Mutating a nanobody against a bacterial DUF5619 protein

The target is a bacterial protein containing a DUF5619 domain. The site addressed by the binder, a nanobody, consists of a short strand running into a loop with both hydrophobic and acidic residues, together with a second loop and nearby helical surfaces.

Target sequence: MTTCPVLTREMLPEPVDLLLADEALDFSRAKKAAEQRARELCTEPMLLAWHDRAAGRSSPDIVCCREDLPSWLAYGLSRGGDLIIDINDEAFVFVYRRV

Starting nanobody sequence: EVQVVESGGGLVQPGGSLRLSCAASGFSLGGRNIHVAWYRQAPGNQHERVAIIFDNGETPYRDSVKGRFTISRDNAKNTGYLQMNSLKSEDTAVYYCATLRVRGPYGVIERSYWGQGTQVTVSS

Predicted starting complex, target first:
């Protein structure tokens, strides 16, 4: 029986950490923070993938078929994702491609 | 001069306890937008954050340590703490205290100050 791997920090190449002290942090605020930081680091970041741990949701929403990486992460990295924004210890993760 | 110095590491048997201290000098731990975090690094791994105490008092923990570790700080002593109970062999690592200054509403880490680390070894 093959199970989807659980995201670990070790799977993230050189993640950029954000720390939001927000009891009610939701996806919308997390995405806004990630985009703001990405725009400080590159001109036109292209969002490729993301993960919301508490909601159990990811984009792309791919049926997991890999042993080594979550499908959304594998997708983002394969499409050239090279800017990883990690919010509050993997509570939210956003994968961008730098321009 | 800004300094962060950890202490309290050592060798302990599984199920044991240790209390790590993080003494800061050259700045106030109680400052606005200053957070205190404990990281650990086992050989061959990246640093991982085990706990953070935000300036508003919130203390999120890594899932693997929830219920066993407690982060705190004493602003009068300018010192942070990590109480580690029910220690397991997988907790073996060098533990680092980091003080993290953030800016803006989006939590961007503007500056970090790290100690040199304290070794924690959990083995029979």
């Amino acid at each position: 029986m093959t199970t989807c791997p659980v995201l670990t920090r070790e799977m993230l190449p050189e993640p950029v950490d954000l720390l939001l002290a927000d009891e009610a942090l939701d996806f919308s605020r997390a995405k806004k923070a990630a985009e703001q930081r990405a725009r400080e680091l590159c001109t036109e970041p292209m969002l490729l993938a993301w993960h919301d741990r508490a909601a159990g949701r990811s984009s792309p929403d791919i049926v997991c078929c890999r042993e080594d990486l979550p499908s959304w992460l594998a997708y983002g990295l394969s499409r050239g994702g090279d800017l990883i924004i990690d919010i509050n210890d993997e509570a939210f993760v956003f994968v961008y491609r730098r321009v | 001069e800004v300094q962060v110095v950890e202490s309290g590491g050592g060798l302990v048997q599984p199920g044991g306890s240790l209390r790590l201290s993080c003494a800061a000098s050259g700045f106030s731990l109680g400052g606005r937008n200053i957070h205190v975090a404990w990281y650990r690094q086992a050989p061959g791994n990246q640093h991982e954050r085990v706990a953070i105490i935000f300036d508003n008092g919130e203390t999120p923990y890594r899932d693997s340590v929830k219920g066993r570790f407690t982060i705190s700080r004493d602003n009068a002593k300018n010192t942070g703490y990590l109480q580690m109970n029910s220690l397991k062999s997988e907790d073996t690592a060098v533990y680092y205290c980091a003080t993290l200054r953030v800016r803006g509403p989006y939590g961007v880490i503007e500056r970090s100050y790290w100690g040199q680390g304290t070794q924690v070894t959990v083995s029979s």

All structures here are generated by a model, and the effects on binding are computed from them rather than measured. Residues are numbered sequentially along each chain, not by an antibody scheme.

In the starting design, the nanobody's CDR2 and CDR3 loops meet around target Leu19. Binder Arg49 and Arg103 form salt bridges with target Asp89 and Glu40, respectively. Each mutant is made from the best design so far and compared with it.

The first mutant has aspartate in place of Pro105 and alanine in place of Gly107, both in CDR3, and is predicted to be deleterious. The proline only grazes target Leu20 and Arg29, whereas the glycine forms a hydrogen bond from its backbone to that of target Leu19. The model cannot place the mutant reliably, and neither mutation can be blamed alone.

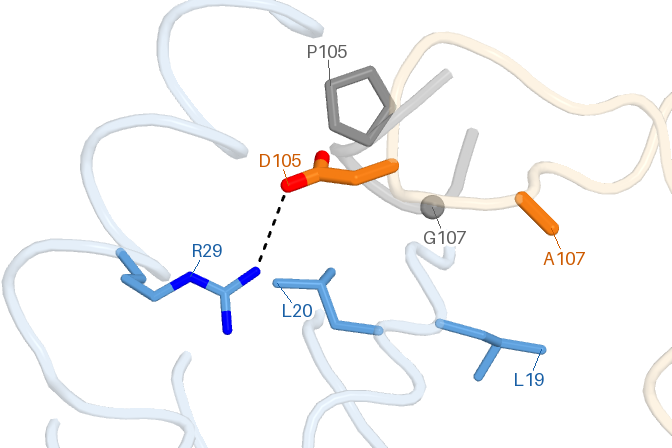
Aspartate in place of Pro105 and alanine in place of Gly107, with old side chains in gray, new ones in orange, and target Leu19, Leu20 and Arg29 in blue. Each close-up shows one of several predicted models, with close polar atoms joined by dashes; only those that persist from model to model count as bonds in the text.

Leucine in place of Gly107 is predicted to diminish binding greatly. The glycine's backbone pairs with target Leu19, but with leucine no dependable complex emerges. Such a close approach of two backbones probably leaves little room for a side chain, or requires a conformation that glycine adopts most easily.

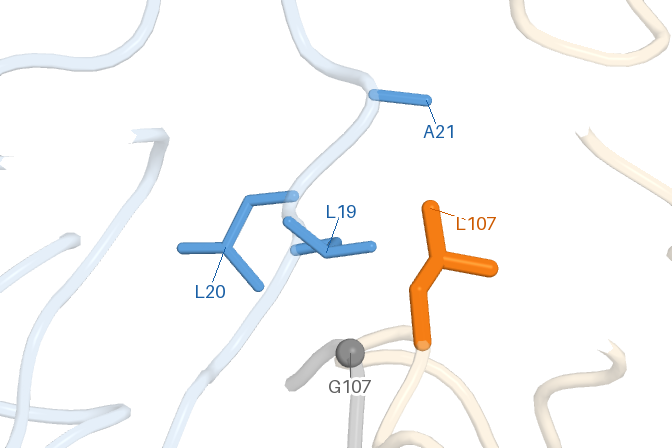
Leucine in place of Gly107, with target Leu19, Leu20 and Ala21.

Arginine in place of Pro105 is predicted to be neutral. The proline lightly brushes target Leu20 and Arg29, and the arginine brushes only Leu20, so this position seems to contribute little. The starting design is retained.

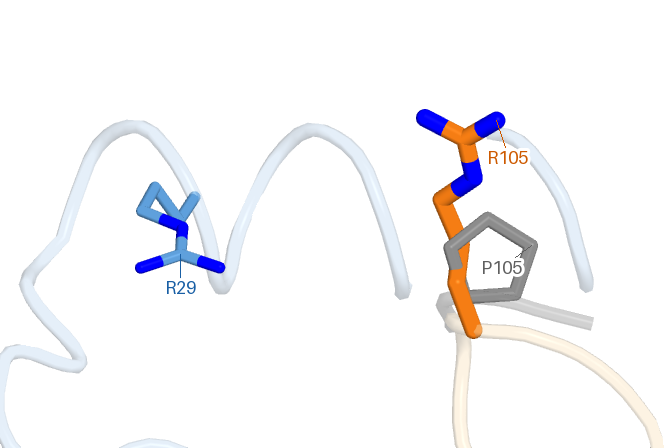
Arginine in place of Pro105, with target Arg29.

With aspartate in place of Val108 in CDR3, the nanobody is less likely to bind, by the model. The valine rests against target Leu18 and Arg37, while the mutant's position on the target is uncertain. An aspartate might seem a natural partner for the arginine, but the cost of stripping water from a charge beside a leucine may outweigh that attraction.

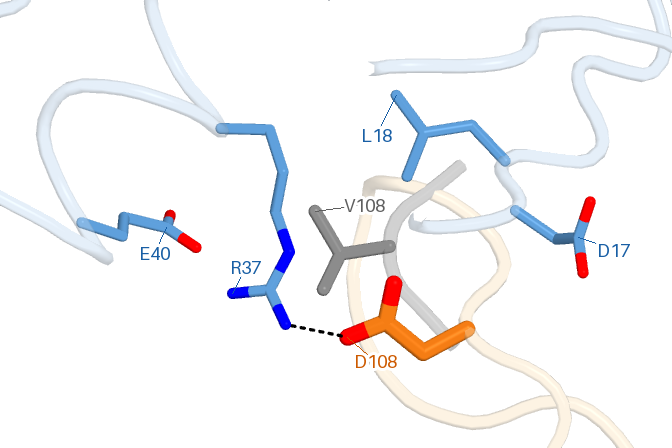
Aspartate in place of Val108, with target Asp17, Leu18, Arg37 and Glu40.

Methionine in place of Glu58 in CDR2 is predicted to boost binding greatly. The glutamate hydrogen-bonds to the backbone of target Glu23, but also brings its negative charge close to that acidic side chain. Methionine lies along target Ala21, Asp22 and Glu23, probably relieving the repulsion while adding a flexible nonpolar surface. Elsewhere, binder Asn56 gains a hydrogen bond to the backbone of target Ala21, and target Leu19 gains contact with binder Arg49 while losing it with binder Leu100. This mutant becomes the best design so far.

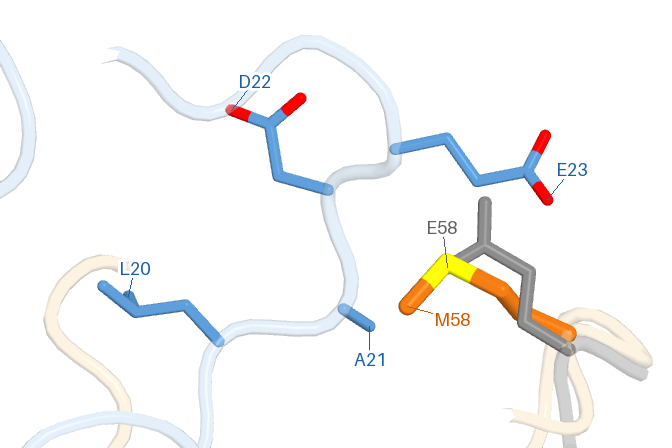
Methionine in place of Glu58, with target Leu20, Ala21, Asp22 and Glu23.

Lysine in place of Phe54, also in CDR2, is computed to be highly unfavorable. The phenylalanine covers target Leu19, Leu20 and Ala21, and the mutant yields no trustworthy complex. A flexible, charged side chain is presumably a poor substitute for a flat ring on this hydrophobic stretch.

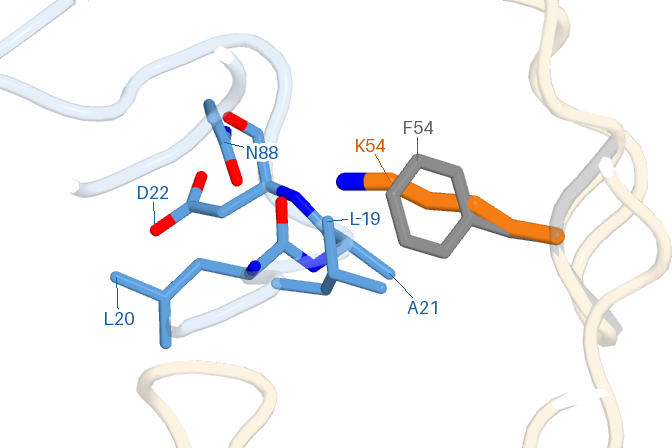
Lysine in place of Phe54, overlaid on the earlier design's pose, with target Leu19, Leu20, Ala21, Asp22 and Asn88.

The next mutant combines lysine in place of Met58 with tyrosine in place of Val108, and is predicted to be severely damaging. Beforehand, the methionine lies against target Ala21 through Glu23 and the valine against target Leu18 and Arg37. Afterward, the model finds no reliable fit. Lysine could in principle suit the acidic loop, and tyrosine may be too bulky, but their effects cannot be separated here.

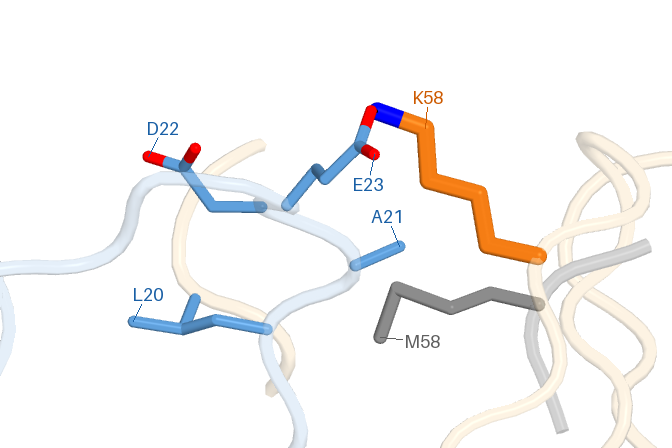
Lysine in place of Met58, with target Leu20, Ala21, Asp22 and Glu23.

Asparagine in place of Tyr106 in CDR3 is predicted to be tolerated, with essentially no change. The tyrosine leans on target Lys32, Ala33 and Gln36, whereas the asparagine only skims target Leu18, Leu20 and Glu40. The contacts do not explain why losing the ring costs so little. The best design so far keeps its tyrosine.

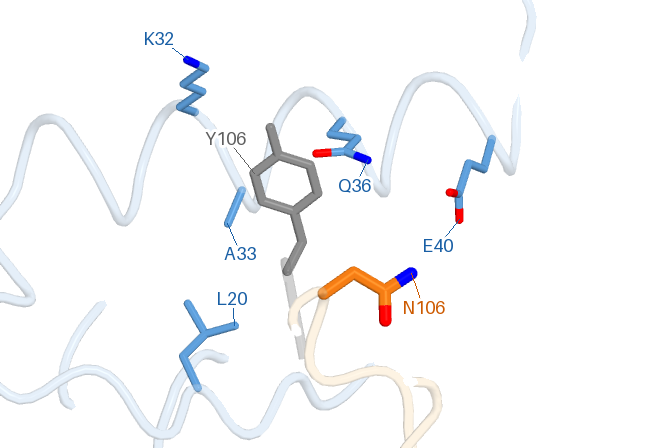
Asparagine in place of Tyr106, with target Leu20, Lys32, Ala33, Gln36 and Glu40.

By the model, tryptophan in place of Val108 makes the nanobody far less likely to bind. The tryptophan meets the same target residues as valine, Leu18 and Arg37, and binder Arg103 is no longer near the like charge of target Arg37, so the contacts alone do not account for the loss. One possibility is that the large ring strains the fit of CDR3, next to the backbone pairing made by binder Gly107.

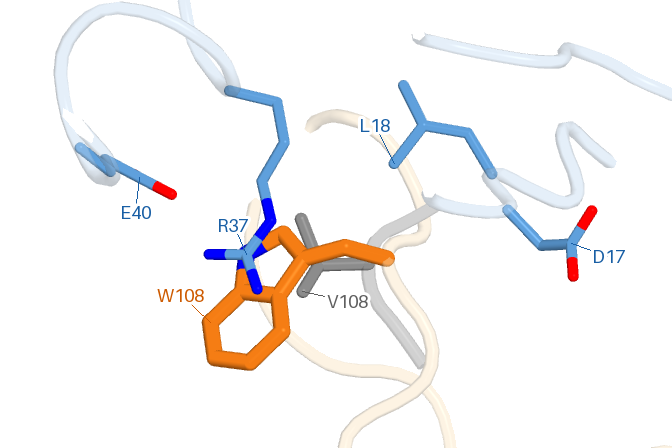
Tryptophan in place of Val108, with target Asp17, Leu18, Arg37 and Glu40.

Phenylalanine in place of His35 in CDR1, together with isoleucine in place of Tyr106, is predicted to be beneficial. The histidine has no consistent contact with the target, but the phenylalanine joins the side chains surrounding target Leu19. The isoleucine keeps the tyrosine's contacts with target Ala33 and Gln36 and trades Lys32 for Arg37. Better hydrophobic packing at either position could explain the gain, and both mutations are carried forward.

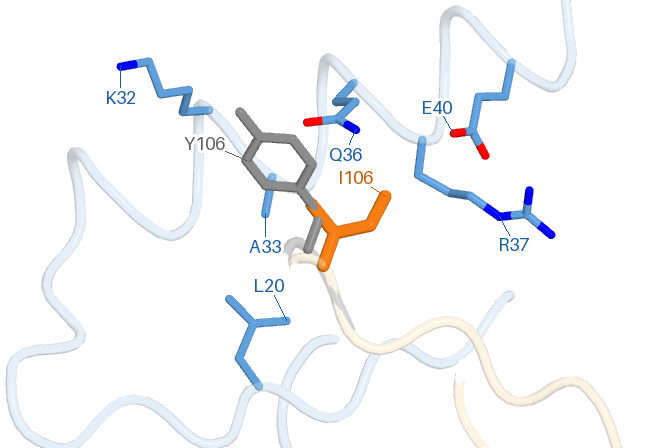
Isoleucine in place of Tyr106, with target Lys32, Ala33, Gln36 and Arg37 among the residues drawn.

A mutant with isoleucine in place of Pro60 in CDR2 is computed to be favorable. The proline does not steadily engage the target, while the isoleucine reaches target Asn88. This added packing apparently outweighs a new approach between two negative charges, binder Glu48 and target Glu10. The mutation joins the best design so far.

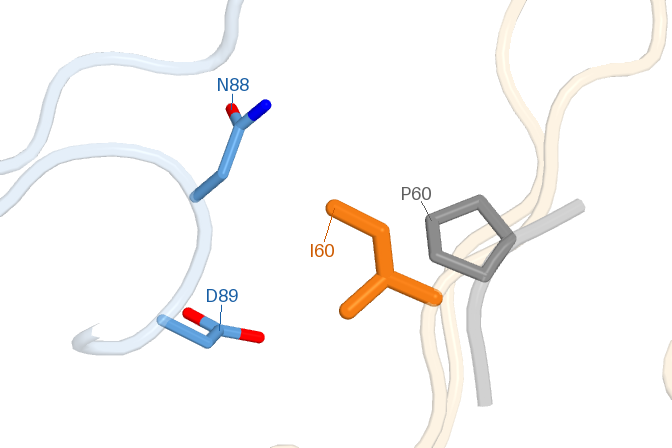
Isoleucine in place of Pro60, with target Asn88 and Asp89.

Pairing tyrosine in place of Phe54 with phenylalanine in place of Ile109, in CDR3, is predicted to be strongly deleterious. Both original residues press against target Leu19, and the mutant cannot be positioned with confidence. Each mutation adds bulk and may crowd that leucine, though either one could be responsible.

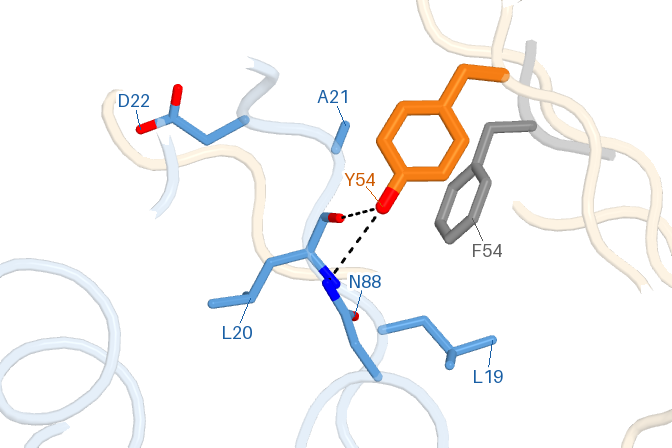
Tyrosine in place of Phe54, with target Leu19, Leu20, Ala21, Asp22 and Asn88.

Methionine in place of Asn56 in CDR2 is predicted to diminish binding. The asparagine hydrogen-bonds to the backbone of target Ala21, whereas methionine makes no lasting contact. The lost bond is the likely cause, since a nonpolar side chain cannot stand in for the amide and here offers no packing in return.

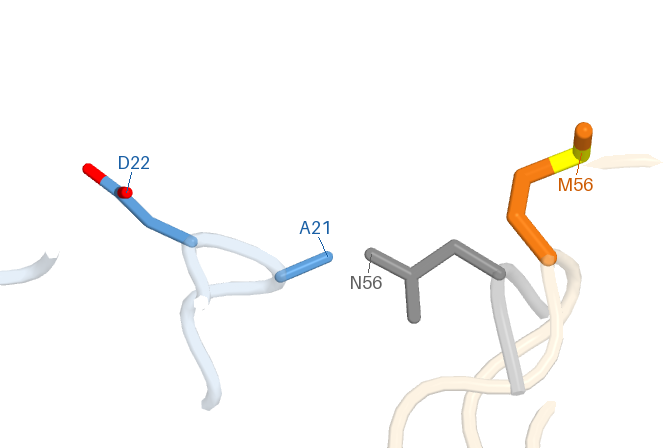
Methionine in place of Asn56, with target Ala21 and Asp22.

For leucine in place of Ile60, the predicted effect is neutral. Both side chains sit against target Asn88, which suggests that an aliphatic group of this size serves however it branches. Isoleucine stays.

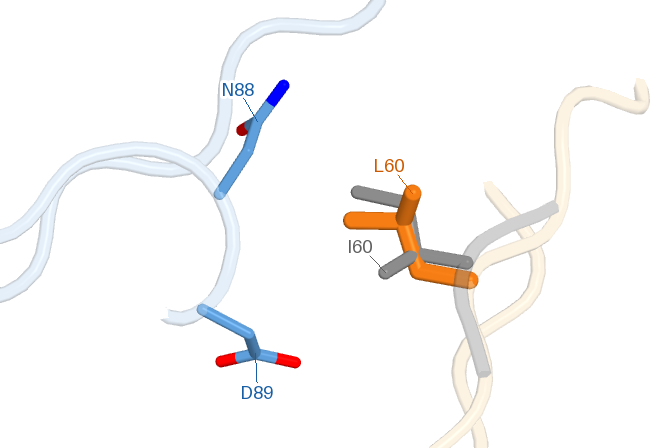
Leucine in place of Ile60, with target Asn88 and Asp89.

Tryptophan in place of Phe54 is computed to be very unfavorable. The larger ring still covers target Leu19, Leu20 and Ala21, and binder Val108 regains a contact with target Leu18 that the best design so far lacks. However, binder Asn56 loses its hydrogen bond to target Ala21. The extra bulk may push CDR2 out of its close fit with the target loop.

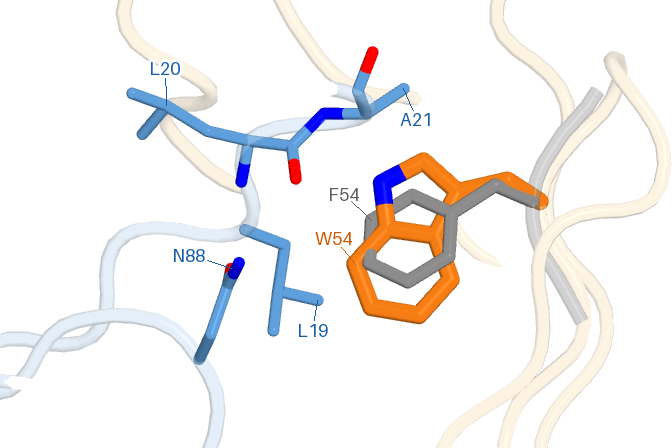
Tryptophan in place of Phe54, with target Leu19, Leu20, Ala21 and Asn88.

With leucine in place of Phe54 and tyrosine in place of Asn56, the nanobody is much less likely to bind, by the model. The mutations remove both the ring over target Leu19 through Ala21 and the amide bonded to that loop's backbone, and no reliable complex results. Both losses plausibly matter, but their shares are unknown.

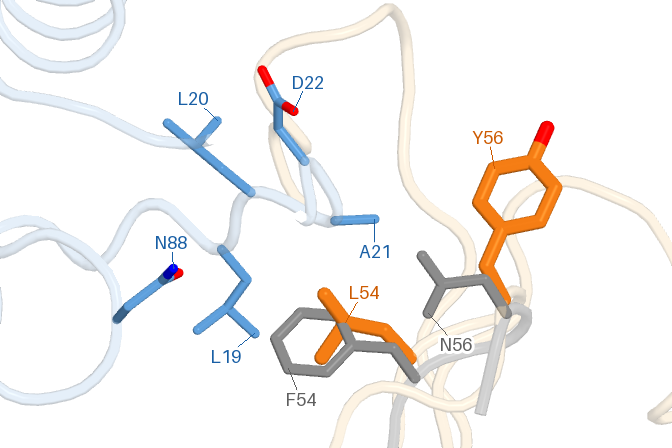
Leucine in place of Phe54 and tyrosine in place of Asn56, with target Leu19, Leu20, Ala21, Asp22 and Asn88.

The best design overall has phenylalanine in place of His35, methionine in place of Glu58, and isoleucine in place of both Pro60 and Tyr106. Its interface is modelled with confidence, and it is predicted to be far more likely to bind than the starting design.

Final nanobody sequence: EVQVVESGGGLVQPGGSLRLSCAASGFSLGGRNIFVAWYRQAPGNQHERVAIIFDNGMTIYRDSVKGRFTISRDNAKNTGYLQMNSLKSEDTAVYYCATLRVRGPIGVIERSYWGQGTQVTVSS

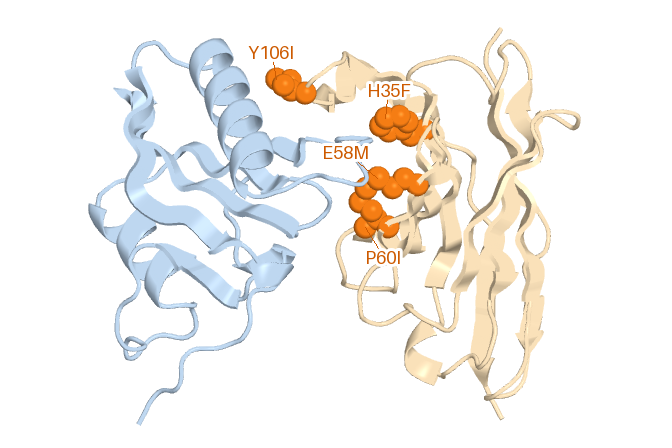
The whole final complex, with the target in pale blue, the binder in pale orange, and the side chains that differ from the start as orange spheres.

The predictions favor a binder that encloses target Leu19 snugly and hydrogen-bonds to the backbone of its loop. Binder Phe35, Arg49, Ile52, Phe54 and Ile109 provide the enclosure, while Gly107 and Asn56 provide the hydrogen bonds. Of the residues tried, phenylalanine is preferred at binder position 54, asparagine at 56, glycine at 107, and the small, nonpolar valine at 108.

Around this core, the predictions favor uncharged methionine at binder position 58, beside target Asp22 and Glu23, and isoleucine or leucine at 60, against target Asn88. The salt bridges from binder Arg49 and Arg103 persist, although no mutant tests them, and positions 105 and 106 appear more forgiving. The changes to avoid are a negative charge at 58, a charge or a larger ring at 54 or 108, a bulky side chain at 107, and anything that costs Asn56 its hydrogen bond.